Researcher: Which surface does this nanobody cover? The target is a DUF4773 domain-containing protein from Cerambycidae, possibly just one domain of it.

Target: MNTGKAGQRTSSRYITFNGCRCNGLQCDCCVGIDLANSPHHEVCLIIQIIPNEVTLKGTIRLDGNDIYTGQLDPSVAPVCLPPLPSVCLAINHVDLQKRQACTKLTFVVFTLVKFPCIGQQNGQLVVEANTYV

Starting binder: QVQLQESGGGLVQAGGSLRLSCAASERTLSTYDVGWFRQAPGREREFLAQINWSGSNTYYAESVKDRTTISRDNAKNTVYLEMNNLNADDTGIYFCAADAPGPSDSSNGYDYWGQGTQVTVSS

Structure prediction before any mutation:
Amino acid sequence: MNTGKAGQRTSSRYITFNGCRCNGLQCDCCVGIDLANSPHHEVCLIIQIIPNEVTLKGTIRLDGNDIYTGQLDPSVAPVCLPPLPSVCLAINHVDLQKRQACTKLTFVVFTLVKFPCIGQQNGQLVVEANTYV
Amino acid sequence: QVQLQESGGGLVQAGGSLRLSCAASERTLSTYDVGWFRQAPGREREFLAQINWSGSNTYYAESVKDRTTISRDNAKNTVYLEMNNLNADDTGIYFCAADAPGPSDSSNGYDYWGQGTQVTVSS
Repeated sequence: MNTGKAGQRTSSRYITFNGCRCNGLQCDCCVGIDLANSPHHEVCLIIQIIPNEVTLKGTIRLDGNDIYTGQLDPSVAPVCLPPLPSVCLAINHVDLQKRQACTKLTFVVFTLVKFPCIGQQNGQLVVEANTYV
Repeated sequence: QVQLQESGGGLVQAGGSLRLSCAASERTLSTYDVGWFRQAPGREREFLAQINWSGSNTYYAESVKDRTTISRDNAKNTVYLEMNNLNADDTGIYFCAADAPGPSDSSNGYDYWGQGTQVTVSS
């Protein structure tokens, strides 16, 4: 089942990322964050198809608690983590026609992790291959 | 792979304004976040401003926010930086940089960089 996990592992002194996982109408991308002088945090981006809608729903879950839920569109501002206000999840790209979303974790304006793009195939969400448009 | 070319630099009088352009070829910028940076002699490169891919969000470094505007014109495939009330400390090489959409194995921030354009502020 390696084809559903296009994202490469990204590990640094502060960041642990093991790719995204898709199952049916939902994909989860989770990152461990271990900054100096701060407790460990896990943030997950959850992307879902909503059956009666033409867009994607994004949920941000921090340490097991949903801190944001909304529809993905080009105008969505970055959502920053309350315990780490310089660390934010941002939309890198969204294409509503393709039902494609690409997101990233940033420190201020600098990218820490780019999540693989999530797209639709045959009514289900998949992690897309590393194909840039 | 996008190629970036800055223009609009040169000699500017103190108290004046600059307007720099970052034009792209090979690819449209409409899917890229774009930032402007500068580097004065003997100093590290300094972030100035970023505009996201859709144009809905902008960020400015605190040191320049009161006199700086970043904008984009996707029809011209160009991002602009305007800065007013220039002084000698604004002298340096100005770079635009673009962050590609999609996955990356690196934490580089910006994937593509222009060659830079020199701005010199005279009194």

Modeller: It covers several strands and their neighbouring loops. The binder's W53 lies against target P74 and I91 through V94, its aspartates pair with target K104 and K114, and its framework phenylalanines meet target V109 and F110. Numbering is sequential along each chain, not an antibody scheme. All structures and binding effects here are predicted from modelled interfaces, not measured. Each variant faces the reference, the best design so far.

Researcher: Consider Q50F, W53S and N57T, all in CDR2. Do they raise, lower or preserve binding?

Modeller: They lower predicted binding sharply, leaving no reliable pose. Q50 and N57 lie against target V109 and A77, while W53 covers a broad patch and hydrogen-bonds to target I91's backbone. Serine cannot fill that space, making it the likeliest cause, though the mutations are not separated.

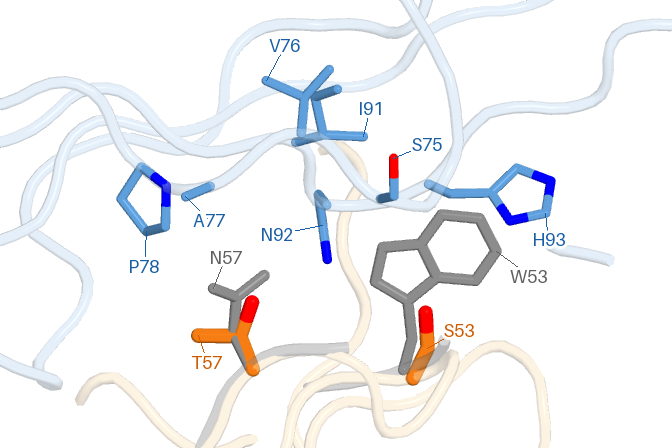
W53S and N57T, overlaid on the earlier pose near target A77 and I91 to H93, with old side chains gray, new ones orange and target residues blue. Only one of the repeated predictions is pictured each time, with dashes for its possible hydrogen bonds; the discussion ignores those that don't recur across predictions.

Researcher: What does Q50F with G109D, in CDR3, do to affinity?

Modeller: It leaves predicted affinity about the same. F50 rests on target V109 as glutamine did, and D109 only grazes target F110. Binder Y110 gains contacts with both, without net benefit, so the starting design remains the reference.

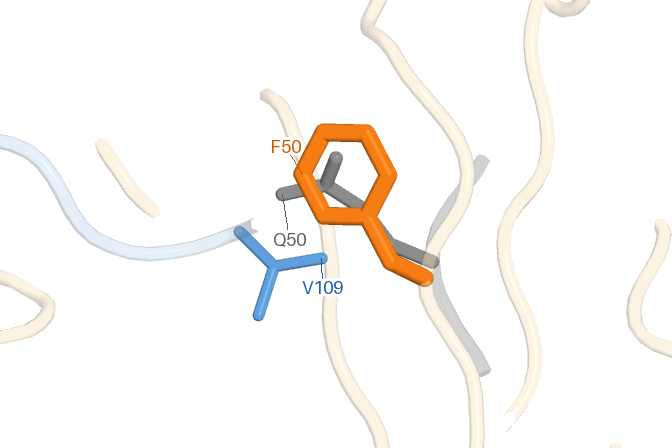
Q50F beside target V109.

Researcher: Does N52I, in CDR2, bring stronger binding?

Modeller: No, predicted binding weakens greatly, and no dependable pose emerges. N52 only brushes target P74, so contacts don't explain this. Asparagine may support the shape of the loop carrying W53.

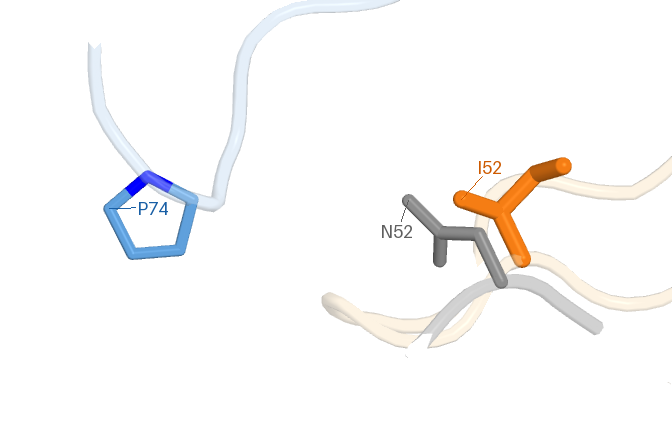
N52I beside target P74.

Researcher: Consider N57Y in CDR2, with S104L and D111T in CDR3. Which way does binding move?

Modeller: Far down in the prediction, again without a credible pose. The mutations enlarge the residues facing target A77 and K114, and remove binder D111's salt bridge to K114. Either crowding or the lost charge could be responsible.

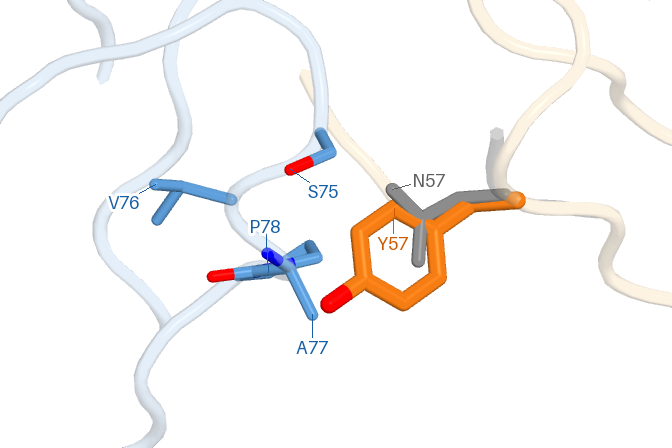
N57Y, overlaid on the earlier pose, beside target S75 to P78.

Researcher: What do A100G and G102Q, in CDR3, do to affinity?

Modeller: They raise predicted affinity, and this variant becomes the reference. Position 100 keeps its backbone hydrogen bond to target K114 and adds one to N92. Binder Q102 switches its backbone bond from N92 to K114 and rests against target T131. Moving the glycine may let the loop fit better, though neither mutation can be credited alone.

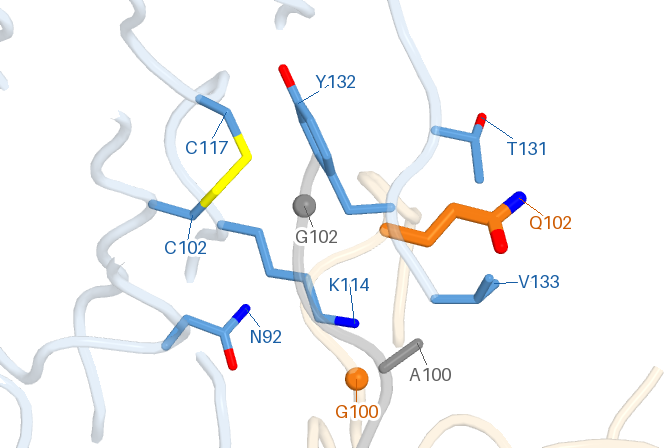
A100G and G102Q near target N92, K114 and T131.

Researcher: Do T31Q in CDR1, S56Y in CDR2 and S107R in CDR3 strengthen binding?

Modeller: Yes, stronger binding is predicted, and all three carry forward. Q31 reaches target V133, which threonine only skimmed. Y56 trades serine's hydrogen bond for packing across target P74 and S75, and aromatic rings often sit well on proline. R107 makes no lasting contact, but binder G109 gains a backbone-to-backbone hydrogen bond with target T111. Each mutation's share is unknown.

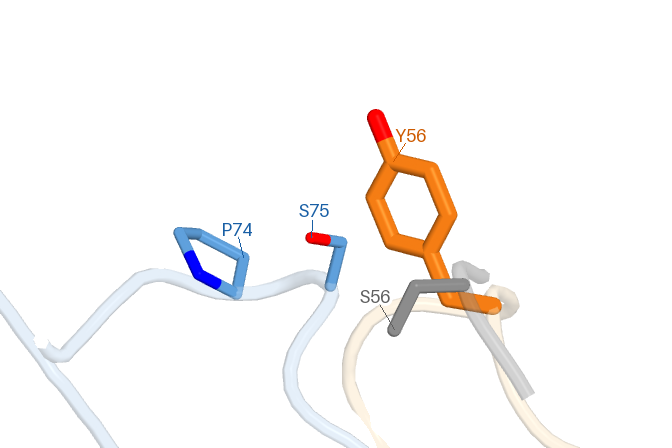
S56Y beside target P74 and S75.

Researcher: Consider Y56G in CDR2 and Q102E in CDR3. Is binding raised, lowered or preserved?

Modeller: Lowered greatly, in the prediction. G56 loses the packing on target P74 and S75. E102 keeps the backbone bond to K114 but loses glutamine's contact, by now with target Y132. Binder G109's backbone pairing also goes. Removing the ring probably hurts, though the new charge may contribute.

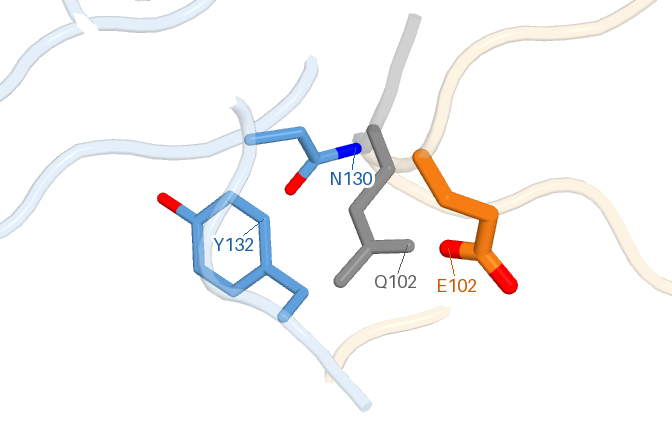
Q102E near target N130 and Y132.

Researcher: What happens to affinity with G100R and P101A, in CDR3?

Modeller: Predicted affinity falls, and the pose shifts. R100 reaches target Y132 but loses the backbone bond to N92. A101 bonds to N92 instead, giving up proline's packing there and on H93, and binder Q102 loses its contacts. The new interactions apparently don't repay the disturbance.

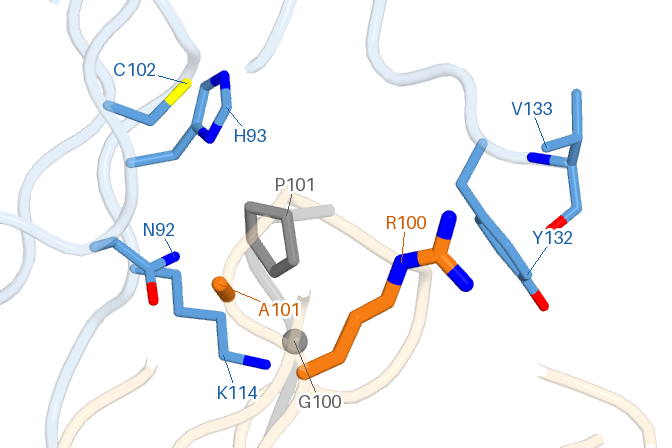
G100R and P101A near target N92, H93, K114 and Y132.

Researcher: Does G109T alone, in CDR3, strengthen binding?

Modeller: No, predicted binding weakens. Threonine packs against target F110, but glycine's backbone hydrogen bonds to target T111 disappear. A side chain here probably prevents the close approach those bonds need.

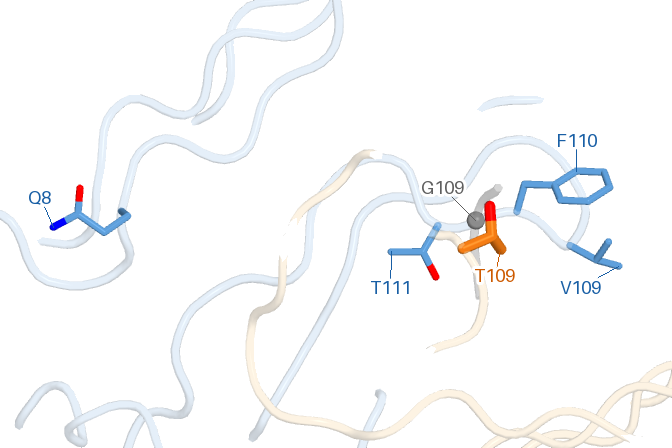
G109T near target F110 and T111.

Researcher: Consider N108E with G109K, both in CDR3. What follows for binding?

Modeller: A large predicted drop. E108 loses asparagine's faint touch on target F110. K109 lies on that ring, but the bonds to target T111 go, as does the contact between binder F37 and the ring. This resembles the threonine variant, although the charges could add to the cost.

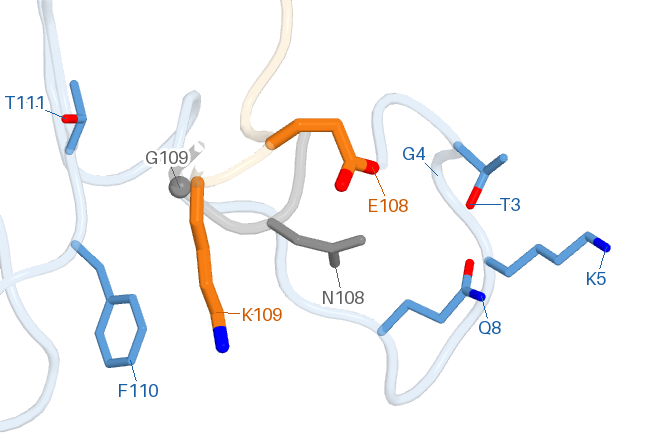
N108E and G109K near target F110 and T111.

Researcher: What do P103Y and G109M, in CDR3, do to affinity?

Modeller: They reduce predicted affinity greatly. Y103 only grazes target K114 and Y132, offering little more contact than proline. M109 exchanges the T111 bonds for contact with target F110, which binder Y110 loses. Even a hydrophobic side chain seems poor compensation, though P103Y may share the blame.

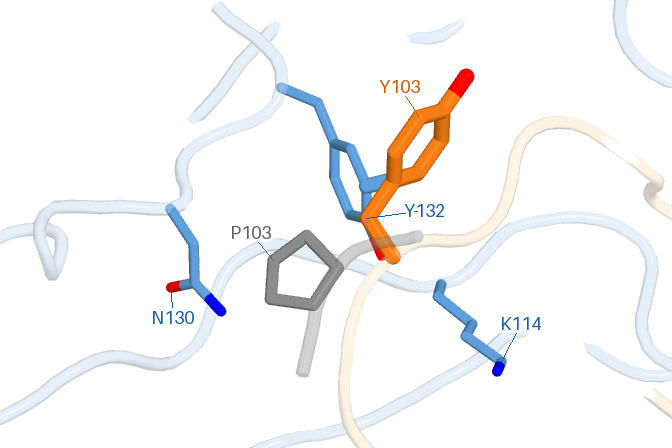
P103Y near target K114, N130 and Y132.

Researcher: Does Q50F on its own, in CDR2, bring stronger binding?

Modeller: Yes, predicted binding strengthens, giving a new reference. Phenylalanine still meets target V109, and a nonpolar ring plausibly suits valine better than an amide does. Binder Y110 gains a hydrogen bond to V109's backbone, and Q31 settles against target H93. Earlier, G109D may have masked the benefit, but the background also differed.

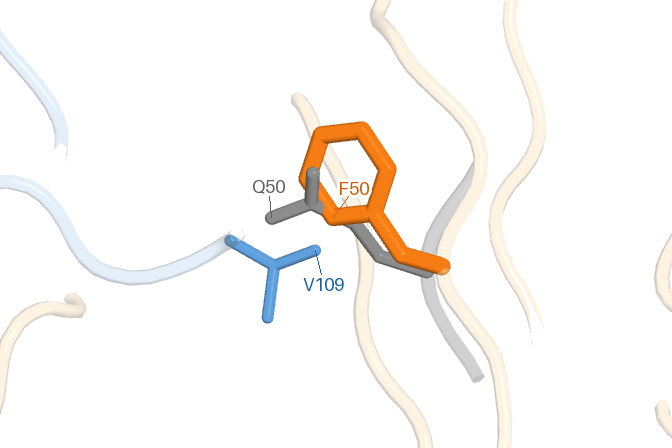
Q50F beside target V109.

Researcher: Consider P101G, in CDR3. Does it raise, lower or preserve binding?

Modeller: It lowers predicted binding. Proline packs against target H93 and C102, whereas glycine offers just a backbone bond to K114. Binder G100 loses its bonds to N92 and K114, and G109 its backbone pairing with target T111. Proline's rigidity probably keeps those neighbours aligned.

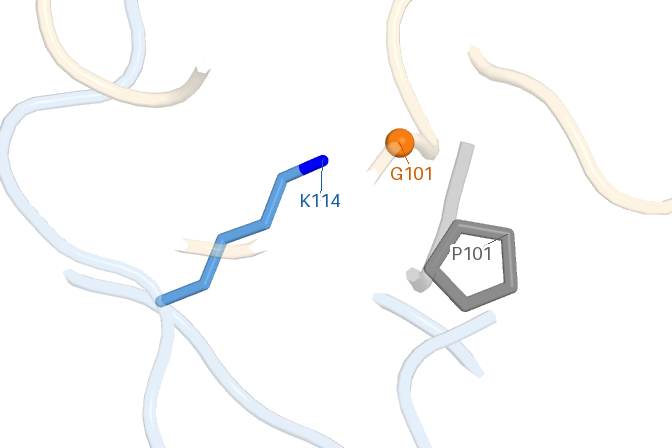
P101G near target K114, with the earlier binder overlaid on the new pose.

Researcher: What do P103G and S104N, in CDR3, do to affinity?

Modeller: They leave predicted affinity roughly unchanged, so neither is kept. Position 103 gives up packing on target N130 and Y132, while N104 reaches Y132, where serine only brushed K114. Binder Q102 also meets target C117. The gains may offset the loss.

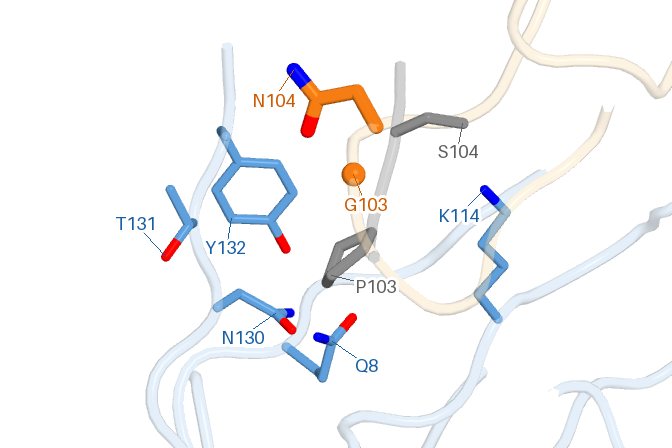
P103G and S104N near target K114, N130 and Y132.

Researcher: Do Y56D in CDR2, with N108Q and G109V in CDR3, strengthen binding?

Modeller: No, predicted binding is far weaker. D56 touches target S75 but leaves P74, and Q108 has no stable partner. Binder V109 contacts target F110 while forfeiting the T111 bonds, and binder Y110 comes off that ring. Both the lost tyrosine and the lost glycine are plausible causes.

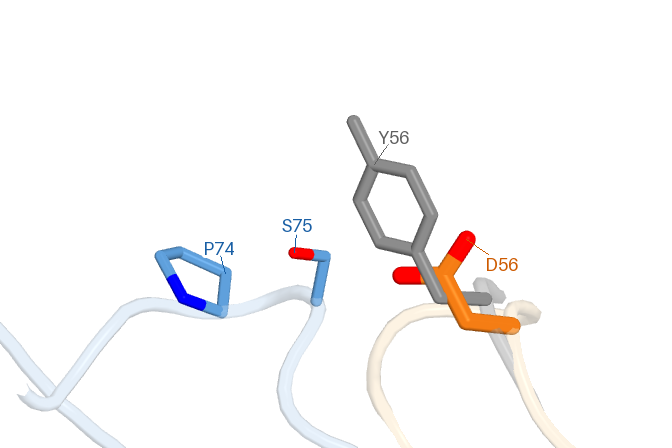
Y56D beside target P74 and S75.

Researcher: Consider D33I in CDR1 and S104Q in CDR3. Where does binding go?

Modeller: Steeply down in the prediction, with no trustworthy pose. Binder D33 forms a salt bridge with target K104, which isoleucine cannot replace, whereas binder S104 scarcely reaches K114. An unpartnered lysine is the likelier explanation, though D33I is not isolated.

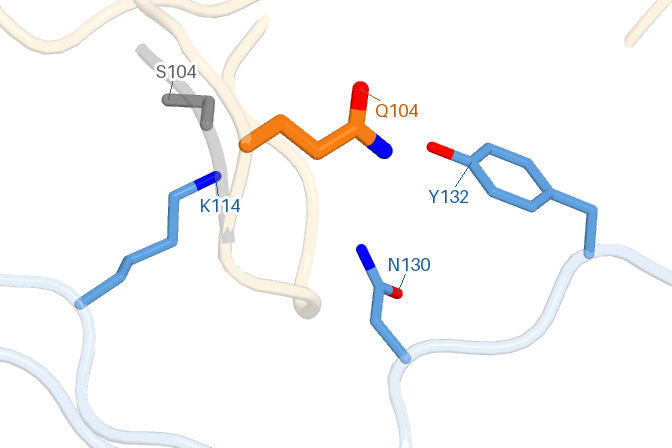
S104Q near target K114, N130 and Y132.

Researcher: What does S54Y, in CDR2, do to affinity?

Modeller: It reduces predicted affinity. Tyrosine packs on target P74 and S75 but sacrifices serine's hydrogen bond to P74's backbone. Binder Y56 loses P74, and W53 loses its packing on target I91. Another ring here seems to crowd its neighbours.

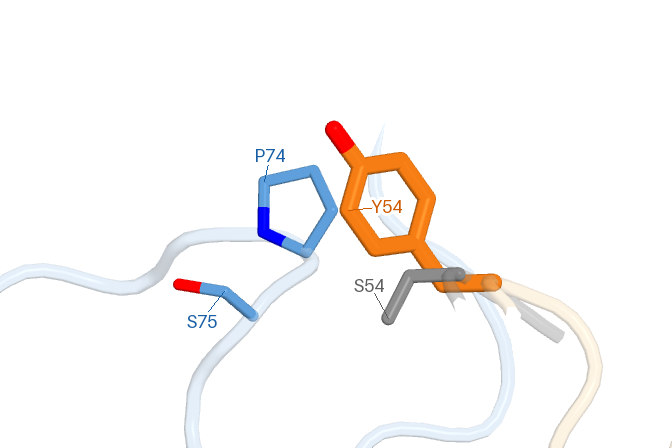
S54Y beside target P74 and S75.

Researcher: Which design is best overall?

Modeller: The one combining T31Q, Q50F, S56Y, A100G, G102Q and S107R. It has a confidently modelled interface and is predicted to bind far better than the start.

Final binder: QVQLQESGGGLVQAGGSLRLSCAASERTLSQYDVGWFRQAPGREREFLAFINWSGYNTYYAESVKDRTTISRDNAKNTVYLEMNNLNADDTGIYFCAADGPQPSDSRNGYDYWGQGTQVTVSS

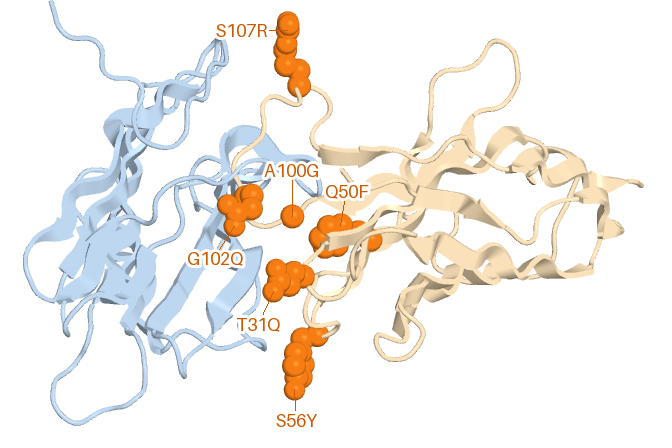
The final complex, with the target pale blue, the binder pale orange and side chains that differ from the start as orange spheres.

Researcher: What does this target want from a binder?

Modeller: The predictions favor aromatic cover on its nonpolar patches: binder F47, F50 and Y59 around target V109, F37 and Y110 on target F110, W53 across P74 and I91 to V94, and Y56 on P74 and S75. They favor acidic partners for target K104 and K114, supplied by binder D33, D99 and D111. Several of these are supported only by contacts or combined mutations.

Elsewhere, they favor small or shape-setting binder residues: N52, a hydrogen-bonding S54, flexible G100 beside rigid P101, and G109 for backbone pairing with target T111. Positions 103 and 104 tolerate some change. Avoid removing the aromatic cover, leaving the lysines unpaired, or adding bulk at binder positions 54 and 109, where extra packing costs hydrogen bonds to the target.